Mutations in a nanobody directed at large ribosomal subunit protein mL53

Target, mL53 from Aspidochirotida: MAKRAFEQVSLQFVKQIRLQFCPWEKSAKETRSFFSIIATNKVRETNPNCKFKTEVKHDGSTPQVLIEFDDGKKLLFKSEHLMCKEMVQKFTAIQQQKVAGAVNGGP

Starting nanobody, numbered sequentially: QVQLVESGGGLVQAGGSLRLSCAASGSNLNYFMMGWYRQAPGKQRELVAAIFFNEPPVYADSVKGRFTLSRDNAKNTVYLQMNSLKPEDTAVYYCNVEYGGEYWGQGTQVTVSS

Backbone model:
């Protein structure tokens, strides 16, 4: 049975992930779903040093996910209108580029 | 797969107290939102209290100062201490866990008589 390539989530080269949401905003649900995928034991084992930070807002703020990579680059999802699947796809593409860059940049 | 076991509902006089508990089976759920919703007849299900990761619990304005949510991580259990109960708190209370999906308990009736 074939699987889509982005279903294999890795946190390699990820320094920190910060989740921000307001529990009363319906739009935050896809953002929490994304977090639940990347926070599973299997995914966390790909990089035990990756830090997870959360901020629960009470003011109706729209949700955000900020991902900082080891090289200092950052990925920001302003996720009010994003599906969990879209965030997984974009994150995985960028993470895989860093894997490829590490291989090509080696000796 | 997550299974939720709720307990603690019942009939109580106004001003009284109840303690709800919800035990979740499964692995470590600390990174996921756990909490309580309630639904009164003719109303939409509403968030009452929730705990997420290392954040302090959040509460609906209507229950702040009267309800206290706590979590025992060793038991994967959340507790809702409900004090100073009012007839307006009458509802079916549902435990909720977001873990790779959304899981709900069967609901427990809380009835507050005047």

Nothing here is measured; all structures and effects on binding are model predictions.

(1) N28D alters a CDR1 residue with no steady target contact. The variant is predicted to engage the target more strongly than the starting design, and becomes the parent sequence. The pose shifts and the D28 backbone hydrogen-bonds to target N41, so the carboxylate may act indirectly.

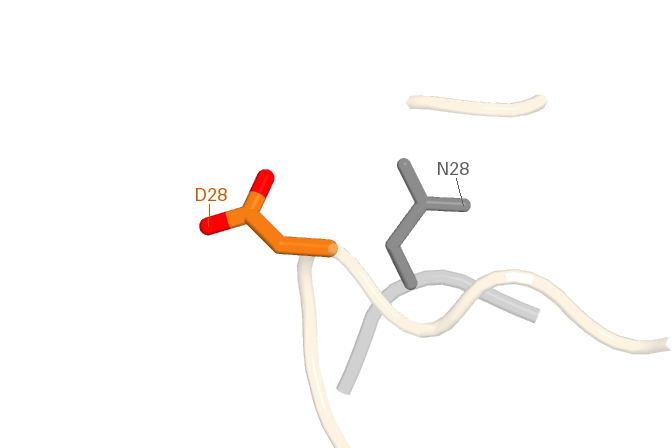
N28D with the old binder laid onto the new pose (old side chain gray, new orange); target residues, blue elsewhere, are too distant to draw. Each close-up shows one of several predicted models, with close polar atoms joined by dashes; the text goes by what most predictions agree on, which may be fewer bonds.

(2) F53G removes a CDR2 ring lying against target F35, A39 and T54. Built from the parent sequence, the variant is modelled as neither stronger nor weaker, and is not kept. G53 makes no steady contact, and binder E55 loses its hydrogen bond to target T54. The contacts do not explain this tolerance.

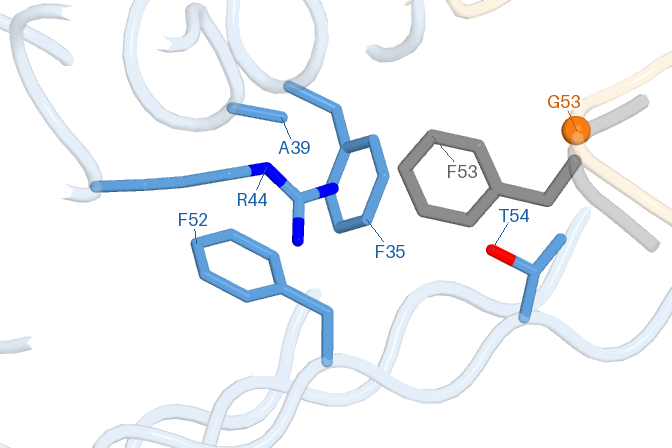
F53G with target F35, A39, R44, F52 and T54.

(3) N30L/F52W/F53L/Y99R replaces two hydrogen-bond partners of target N41 (N30 and Y99, the latter also touching target T40) and both CDR2 phenylalanines, which together cover target F21, P23, R32, F35, A39 and T54. Once it is introduced, the predicted interaction weakens greatly, and the parent stands. In a shifted pose W52 packs broadly, but L53 meets only target F35, and L30 and R99 lose steady contact. Losing both bonds to N41 may contribute.

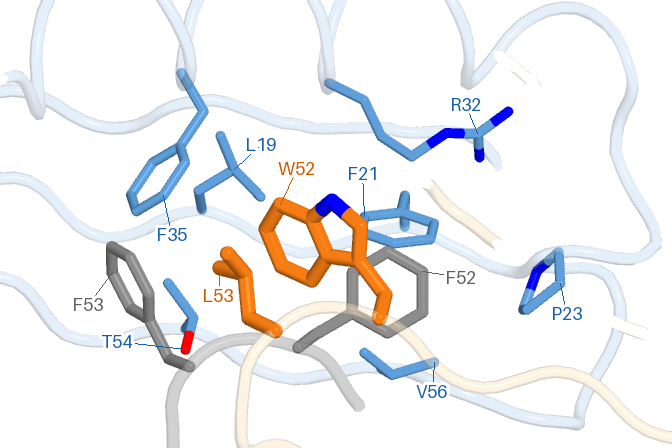
F52W/F53L with target L19, F21, P23, R32, F35, T54 and V56.

(4) F53L alone replaces the ring on target F35, A39 and T54. The variant is predicted to engage the target less strongly than the parent and is dropped. The pose shifts, L53 retains only target F35, and binder V58 leaves target W24. Since glycine is tolerated, leucine's branched shape is a likelier cause than lost bulk.

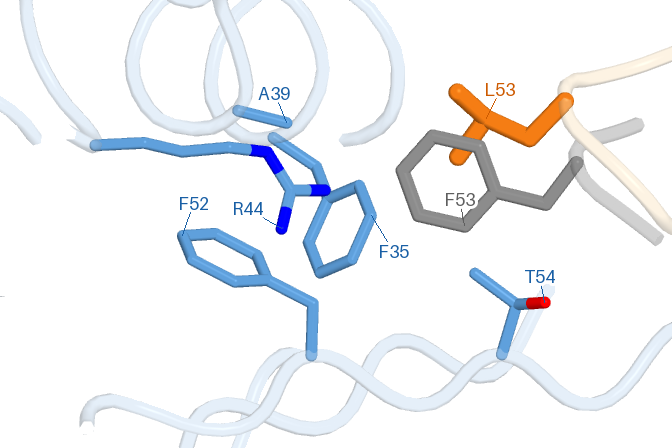
F53L with target F35, A39, R44, F52 and T54.

(5) N54D/G101R changes a CDR2 residue without steady contact and a CDR3 glycine whose backbone hydrogen-bonds to target S36. The variant is the stronger predicted binder and becomes the parent. D54 still has no steady partner, R101 only grazes target S36, and binder F52 gains target V56. That added packing may help, but neither mutation can be credited alone.

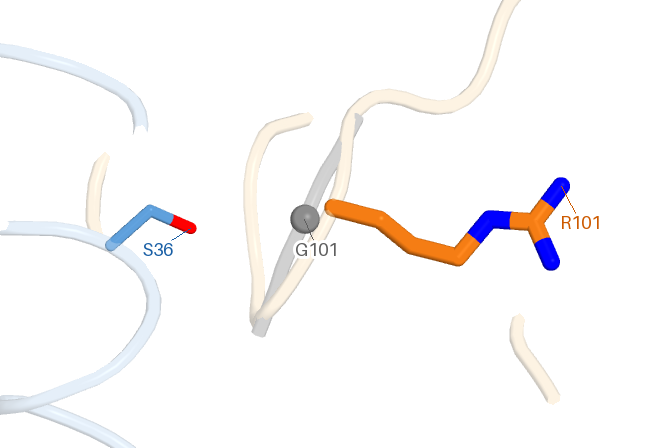
G101R with target S36.

(6) M33T/F52L/Y59H/E98P alters binder F52, seated on target F21, P23, R32 and V56, and E98, salt-bridged to target R32; M33 and Y59 brush target R32 and W24, respectively. The computed interaction weakens greatly, and the parent is retained. The nanobody adopts a different pose, with T33 on target Q12 and L52 on target Q95, Q96 and V99. Removing the ring and the salt bridge together probably unseats it.

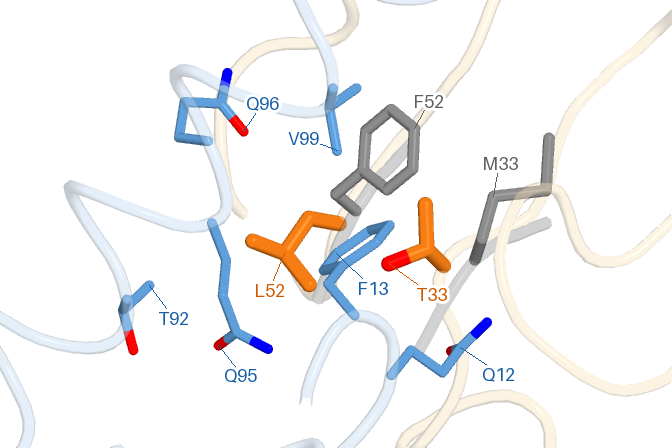
F52L/M33T with target Q12, F13, T92, Q95, Q96 and V99, the old binder laid onto the new pose.

(7) D28N/M33E/F52W/E102Q changes D28, backbone-bonded to target N41, the same F52 ring, and M33 and E102, which skim target R32 and K29, respectively. The variant is predicted to engage the target far less strongly than the parent and is discarded. No reliable pose emerges, so contacts cannot identify the cause.

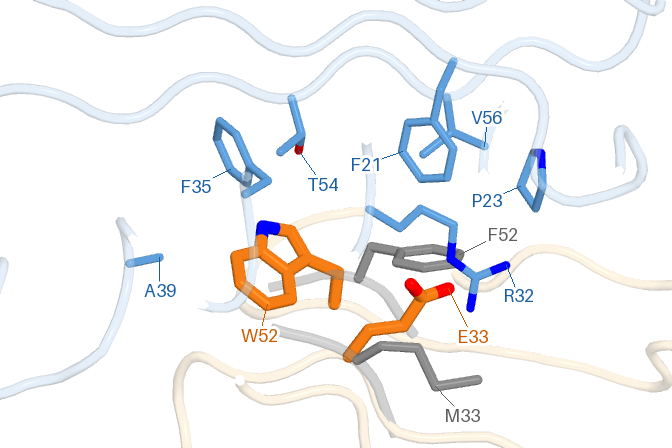
F52W/M33E with target F21, P23, R32, F35, A39, T54 and V56, the variant laid onto the earlier pose.

(8) E55N/E102D shortens binder E55, which packs against and hydrogen-bonds to target T54, and E102, in light contact with target K29. The variant is the weaker predicted binder and is not kept. N55 preserves the hydrogen bond and meets target V56, while D102 forms a salt bridge with target K29. However, binder F32 moves off target L19 and F21, and binder N30 loses its backbone bond to target N41; these losses may outweigh the gains.

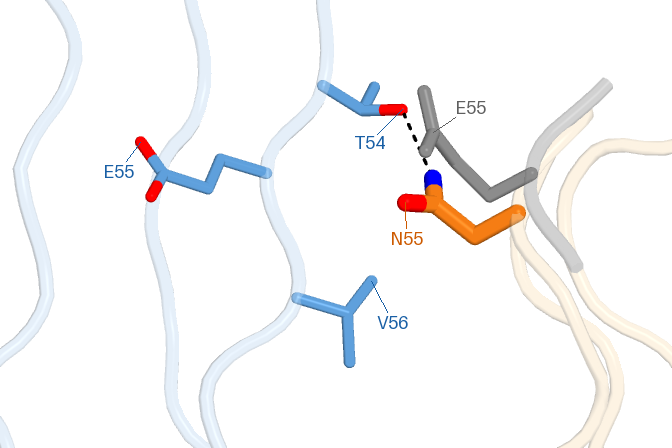
E55N with target T54, E55 and V56.

(9) F53L is tested on the current parent, where the ring touches target F35, A39, R44, F52 and T54. The modelled interaction weakens greatly, and the parent stays. Leucine again keeps only target F35 and the pose shifts. Binder D28 and N30 lose their backbone bonds to target N41, and binder F32 leaves target L19, suggesting that a poor fit in CDR2 disturbs CDR1.

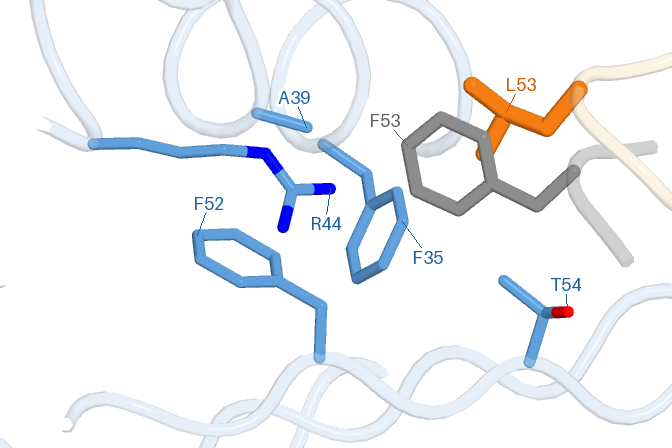
F53L with target F35, A39, R44, F52 and T54.

(10) L29G/F53M/E55N/N96Q replaces that ring, the binder glutamate bonded to target T54, and L29 and N96, which graze target N41 and R32, respectively. The variant is predicted to engage the target more strongly and becomes the parent. M53 covers target F35, F52 and T54, N55 keeps the T54 bond, and the longer Q96 hydrogen-bonds to target R32; G29 remains marginal. Unbranched methionine may fit where leucine does not, although no mutation is isolated.

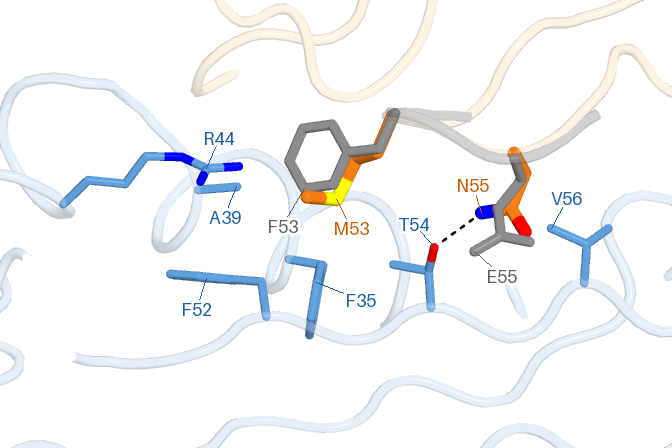
F53M/E55N with target F35, A39, R44, F52, T54 and V56.

(11) R101G removes an arginine that only skims target S36. The variant is modelled as neither stronger nor weaker than the parent, which is retained. The backbone bond to target S36 passes from binder G100 to G101, an apparently even exchange that suggests arginine adds little here.

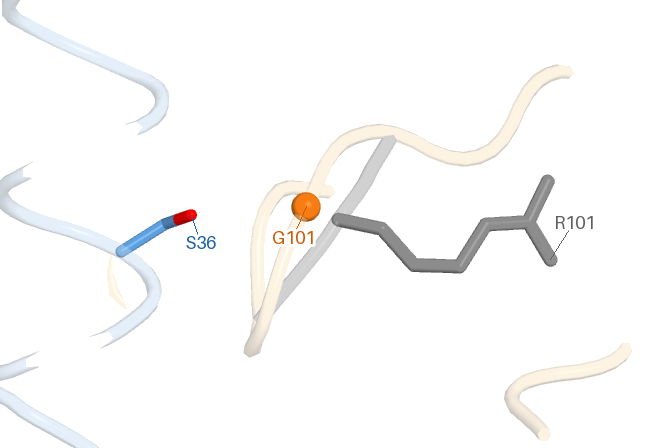
R101G with target S36.

(12) M34T/Q96N/Y99D/R101G alters M34, without steady contact; Q96, bonded to target R32; Y99, resting on target T40 and bonded to the target N41 backbone; and R101, beside target S36. The predicted interaction weakens, and the variant is dropped. T34 and N96 have no steady partner, and D99 and G101 touch only lightly. As R101G alone is neutral, the bonds lost at 96 and 99 are plausible causes.

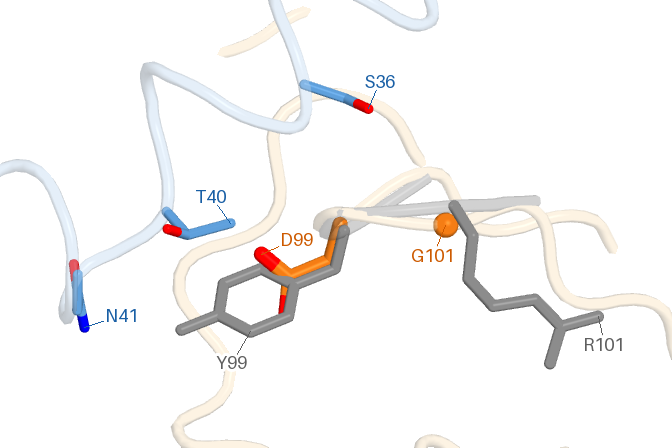
Y99D/R101G with target S36, T40 and N41.

(13) G29S/F52W changes a glycine grazing target N41 and the ring on target F21, P23, R32 and V56. The variant is predicted to engage the target about as strongly as the parent and is not adopted. W52 keeps all but V56, S29 has no steady contact, and binder Q96 loses its bond to target R32. A larger aromatic ring thus appears acceptable in this background.

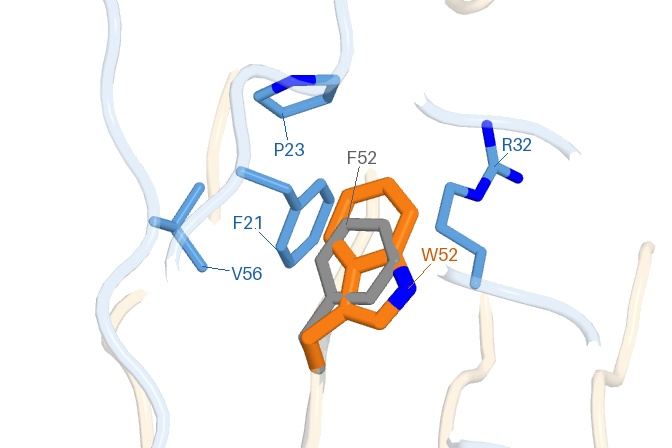
F52W with target F21, P23, R32 and V56.

(14) F32W/Y59G enlarges a CDR1 ring lying on target L19, R32, F35 and S36, and removes a tyrosine brushing target W24. The variant is computed to be neither stronger nor weaker, and the parent stays. W32 trades target R32 for F21 and T54, while binder G100 loses a bond to target S36. Gains and losses may cancel.

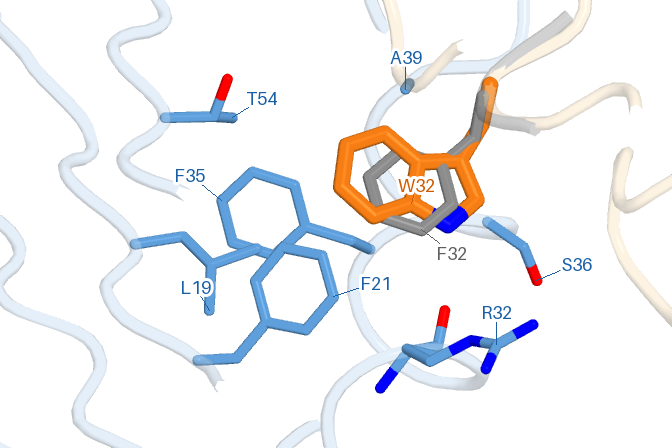
F32W with target L19, F21, R32, F35, S36, A39 and T54.

(15) F52Y/Y99D alters the ring on target F21, P23, R32 and V56 and the tyrosine holding target T40 and N41. The predicted interaction weakens, and the variant is rejected. Y52 preserves all four contacts, but D99 only grazes target S36 and T40, and binder Y37 and Q96 lose their bonds to target R32. Aspartate is probably too short to replace tyrosine, though F52Y may share responsibility.

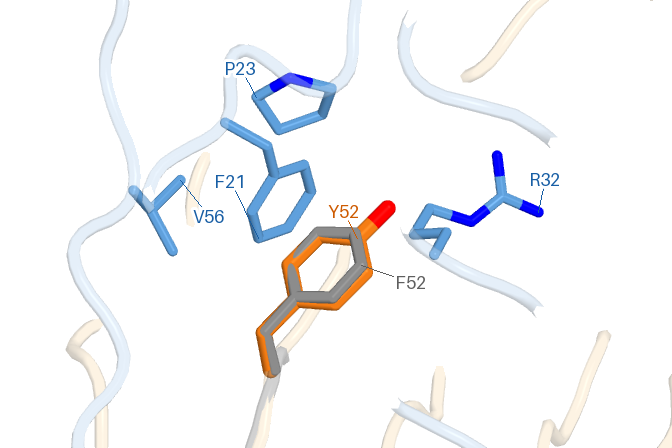
F52Y with target F21, P23, R32 and V56.

(16) N55W/Y99F replaces N55, bonded to target T54 and touching target V56, and removes the Y99 hydroxyl that reaches the target N41 backbone. The variant is predicted to engage the target less strongly than the parent and is dropped. W55 lies on target T54, E55 and V56, and F99 still meets target T40, but both hydrogen bonds vanish. Binder V58 and A60 also leave target H58 and W24, respectively. The new packing apparently fails to compensate.

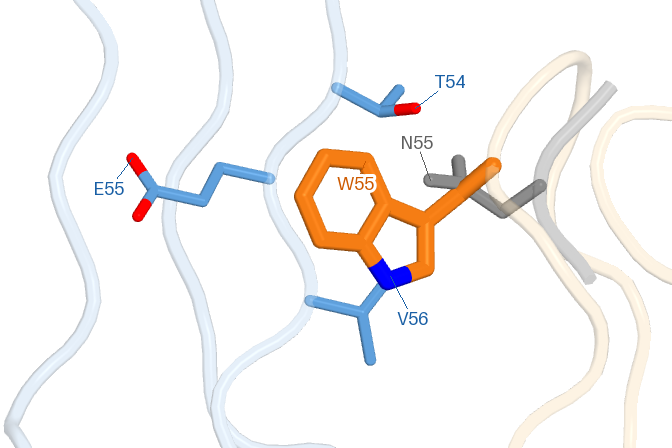
N55W with target T54, E55 and V56.

(17) Y99R alone replaces the tyrosine on target T40 and N41. The variant is the weaker predicted binder, and the parent stands. R99 just brushes target S36 and T40, and binder A60 leaves target W24. Arginine has length but seemingly cannot reproduce a rigid ring presenting a hydroxyl to the backbone.

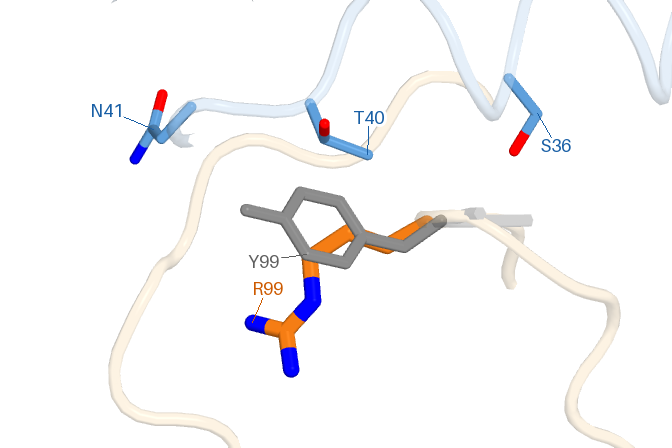
Y99R with target S36, T40 and N41.

(18) D28E/F32W/N55G/G100Y changes three residues hydrogen-bonded to the target (D28 to N41, N55 to T54, G100 to S36) and the ring on target L19, R32, F35 and S36. The predicted interaction persists essentially unaltered, and the variant is not kept. E28 and G55 lose their bonds, while W32 packs more widely, Y100 keeps a backbone bond to target S36 and adds target T40, and binder G29 and L47 gain backbone bonds to target N41 and W24, respectively. These changes may balance.

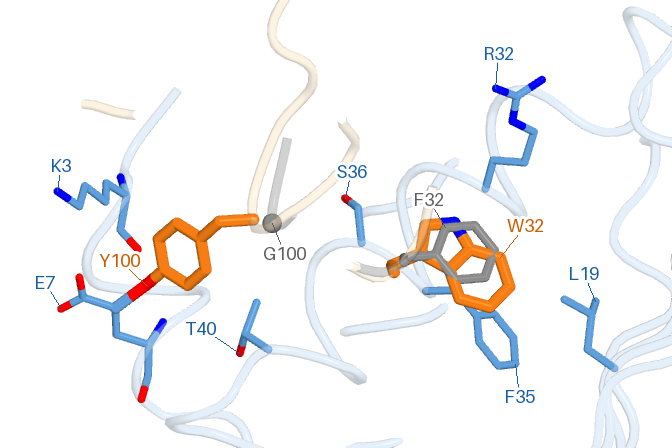
F32W/G100Y with target K3, E7, L19, R32, F35, S36 and T40.

(19) F52L alone replaces the ring on target F21, P23, R32 and V56. The variant is predicted to engage the target far less strongly than the parent and is discarded. L52 reaches only target F21, binder M53 leaves target T54, and binder Q96 loses its bond to target R32. A broad, flat ring seems necessary to span this patch and support its neighbours.

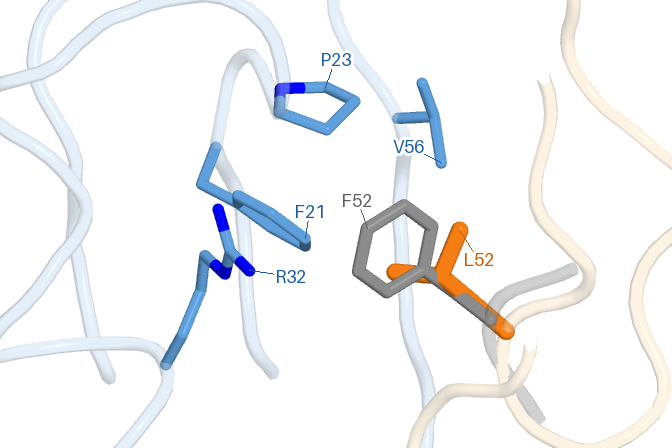
F52L with target F21, P23, R32 and V56.

The best design is variant 10, which carries N28D/L29G/F53M/N54D/E55N/N96Q/G101R and is predicted to bind far better than the starting nanobody, with a confidently modelled interface.

Final sequence: QVQLVESGGGLVQAGGSLRLSCAASGSDGNYFMMGWYRQAPGKQRELVAAIFMDNPPVYADSVKGRFTLSRDNAKNTVYLQMNSLKPEDTAVYYCQVEYGREYWGQGTQVTVSS

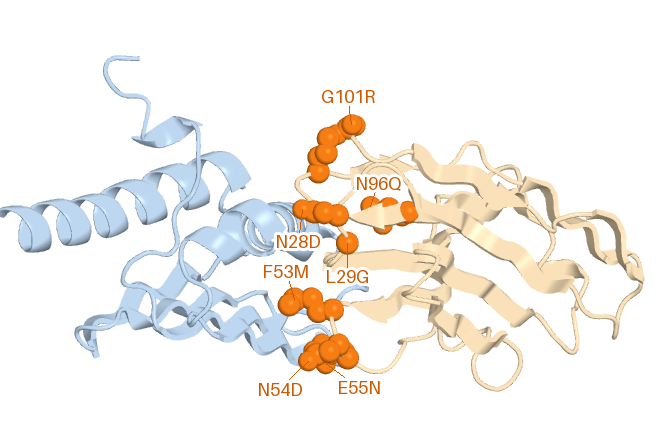
The final complex, with the target pale blue, the binder pale orange and side chains differing from the start as orange spheres.

The predictions favor an aromatic residue at binder position 52, phenylalanine or in some backgrounds tryptophan, over target F21, P23 and R32, and tyrosine at 99, joining target T40 to the N41 backbone. Either ring also serves at binder 32, against target L19 and F35. Methionine or phenylalanine at binder 53 covers target F35 and T54, although glycine is tolerated in an early parent.

Around this core, the favored design surrounds target R32 with the E98 salt bridge and hydrogen bonds from Y37 and Q96. Binder D28 and N30 bond to target N41, N55 to target T54 and the G100 backbone to target S36, while L47, V58 and A60 pack against target W24. Most of these contacts are not tested singly, and binder 101 accepts arginine or glycine. The predictions argue against leucine at binder 52 or 53, against replacing Y99, and against adding peripheral contacts at the expense of the core.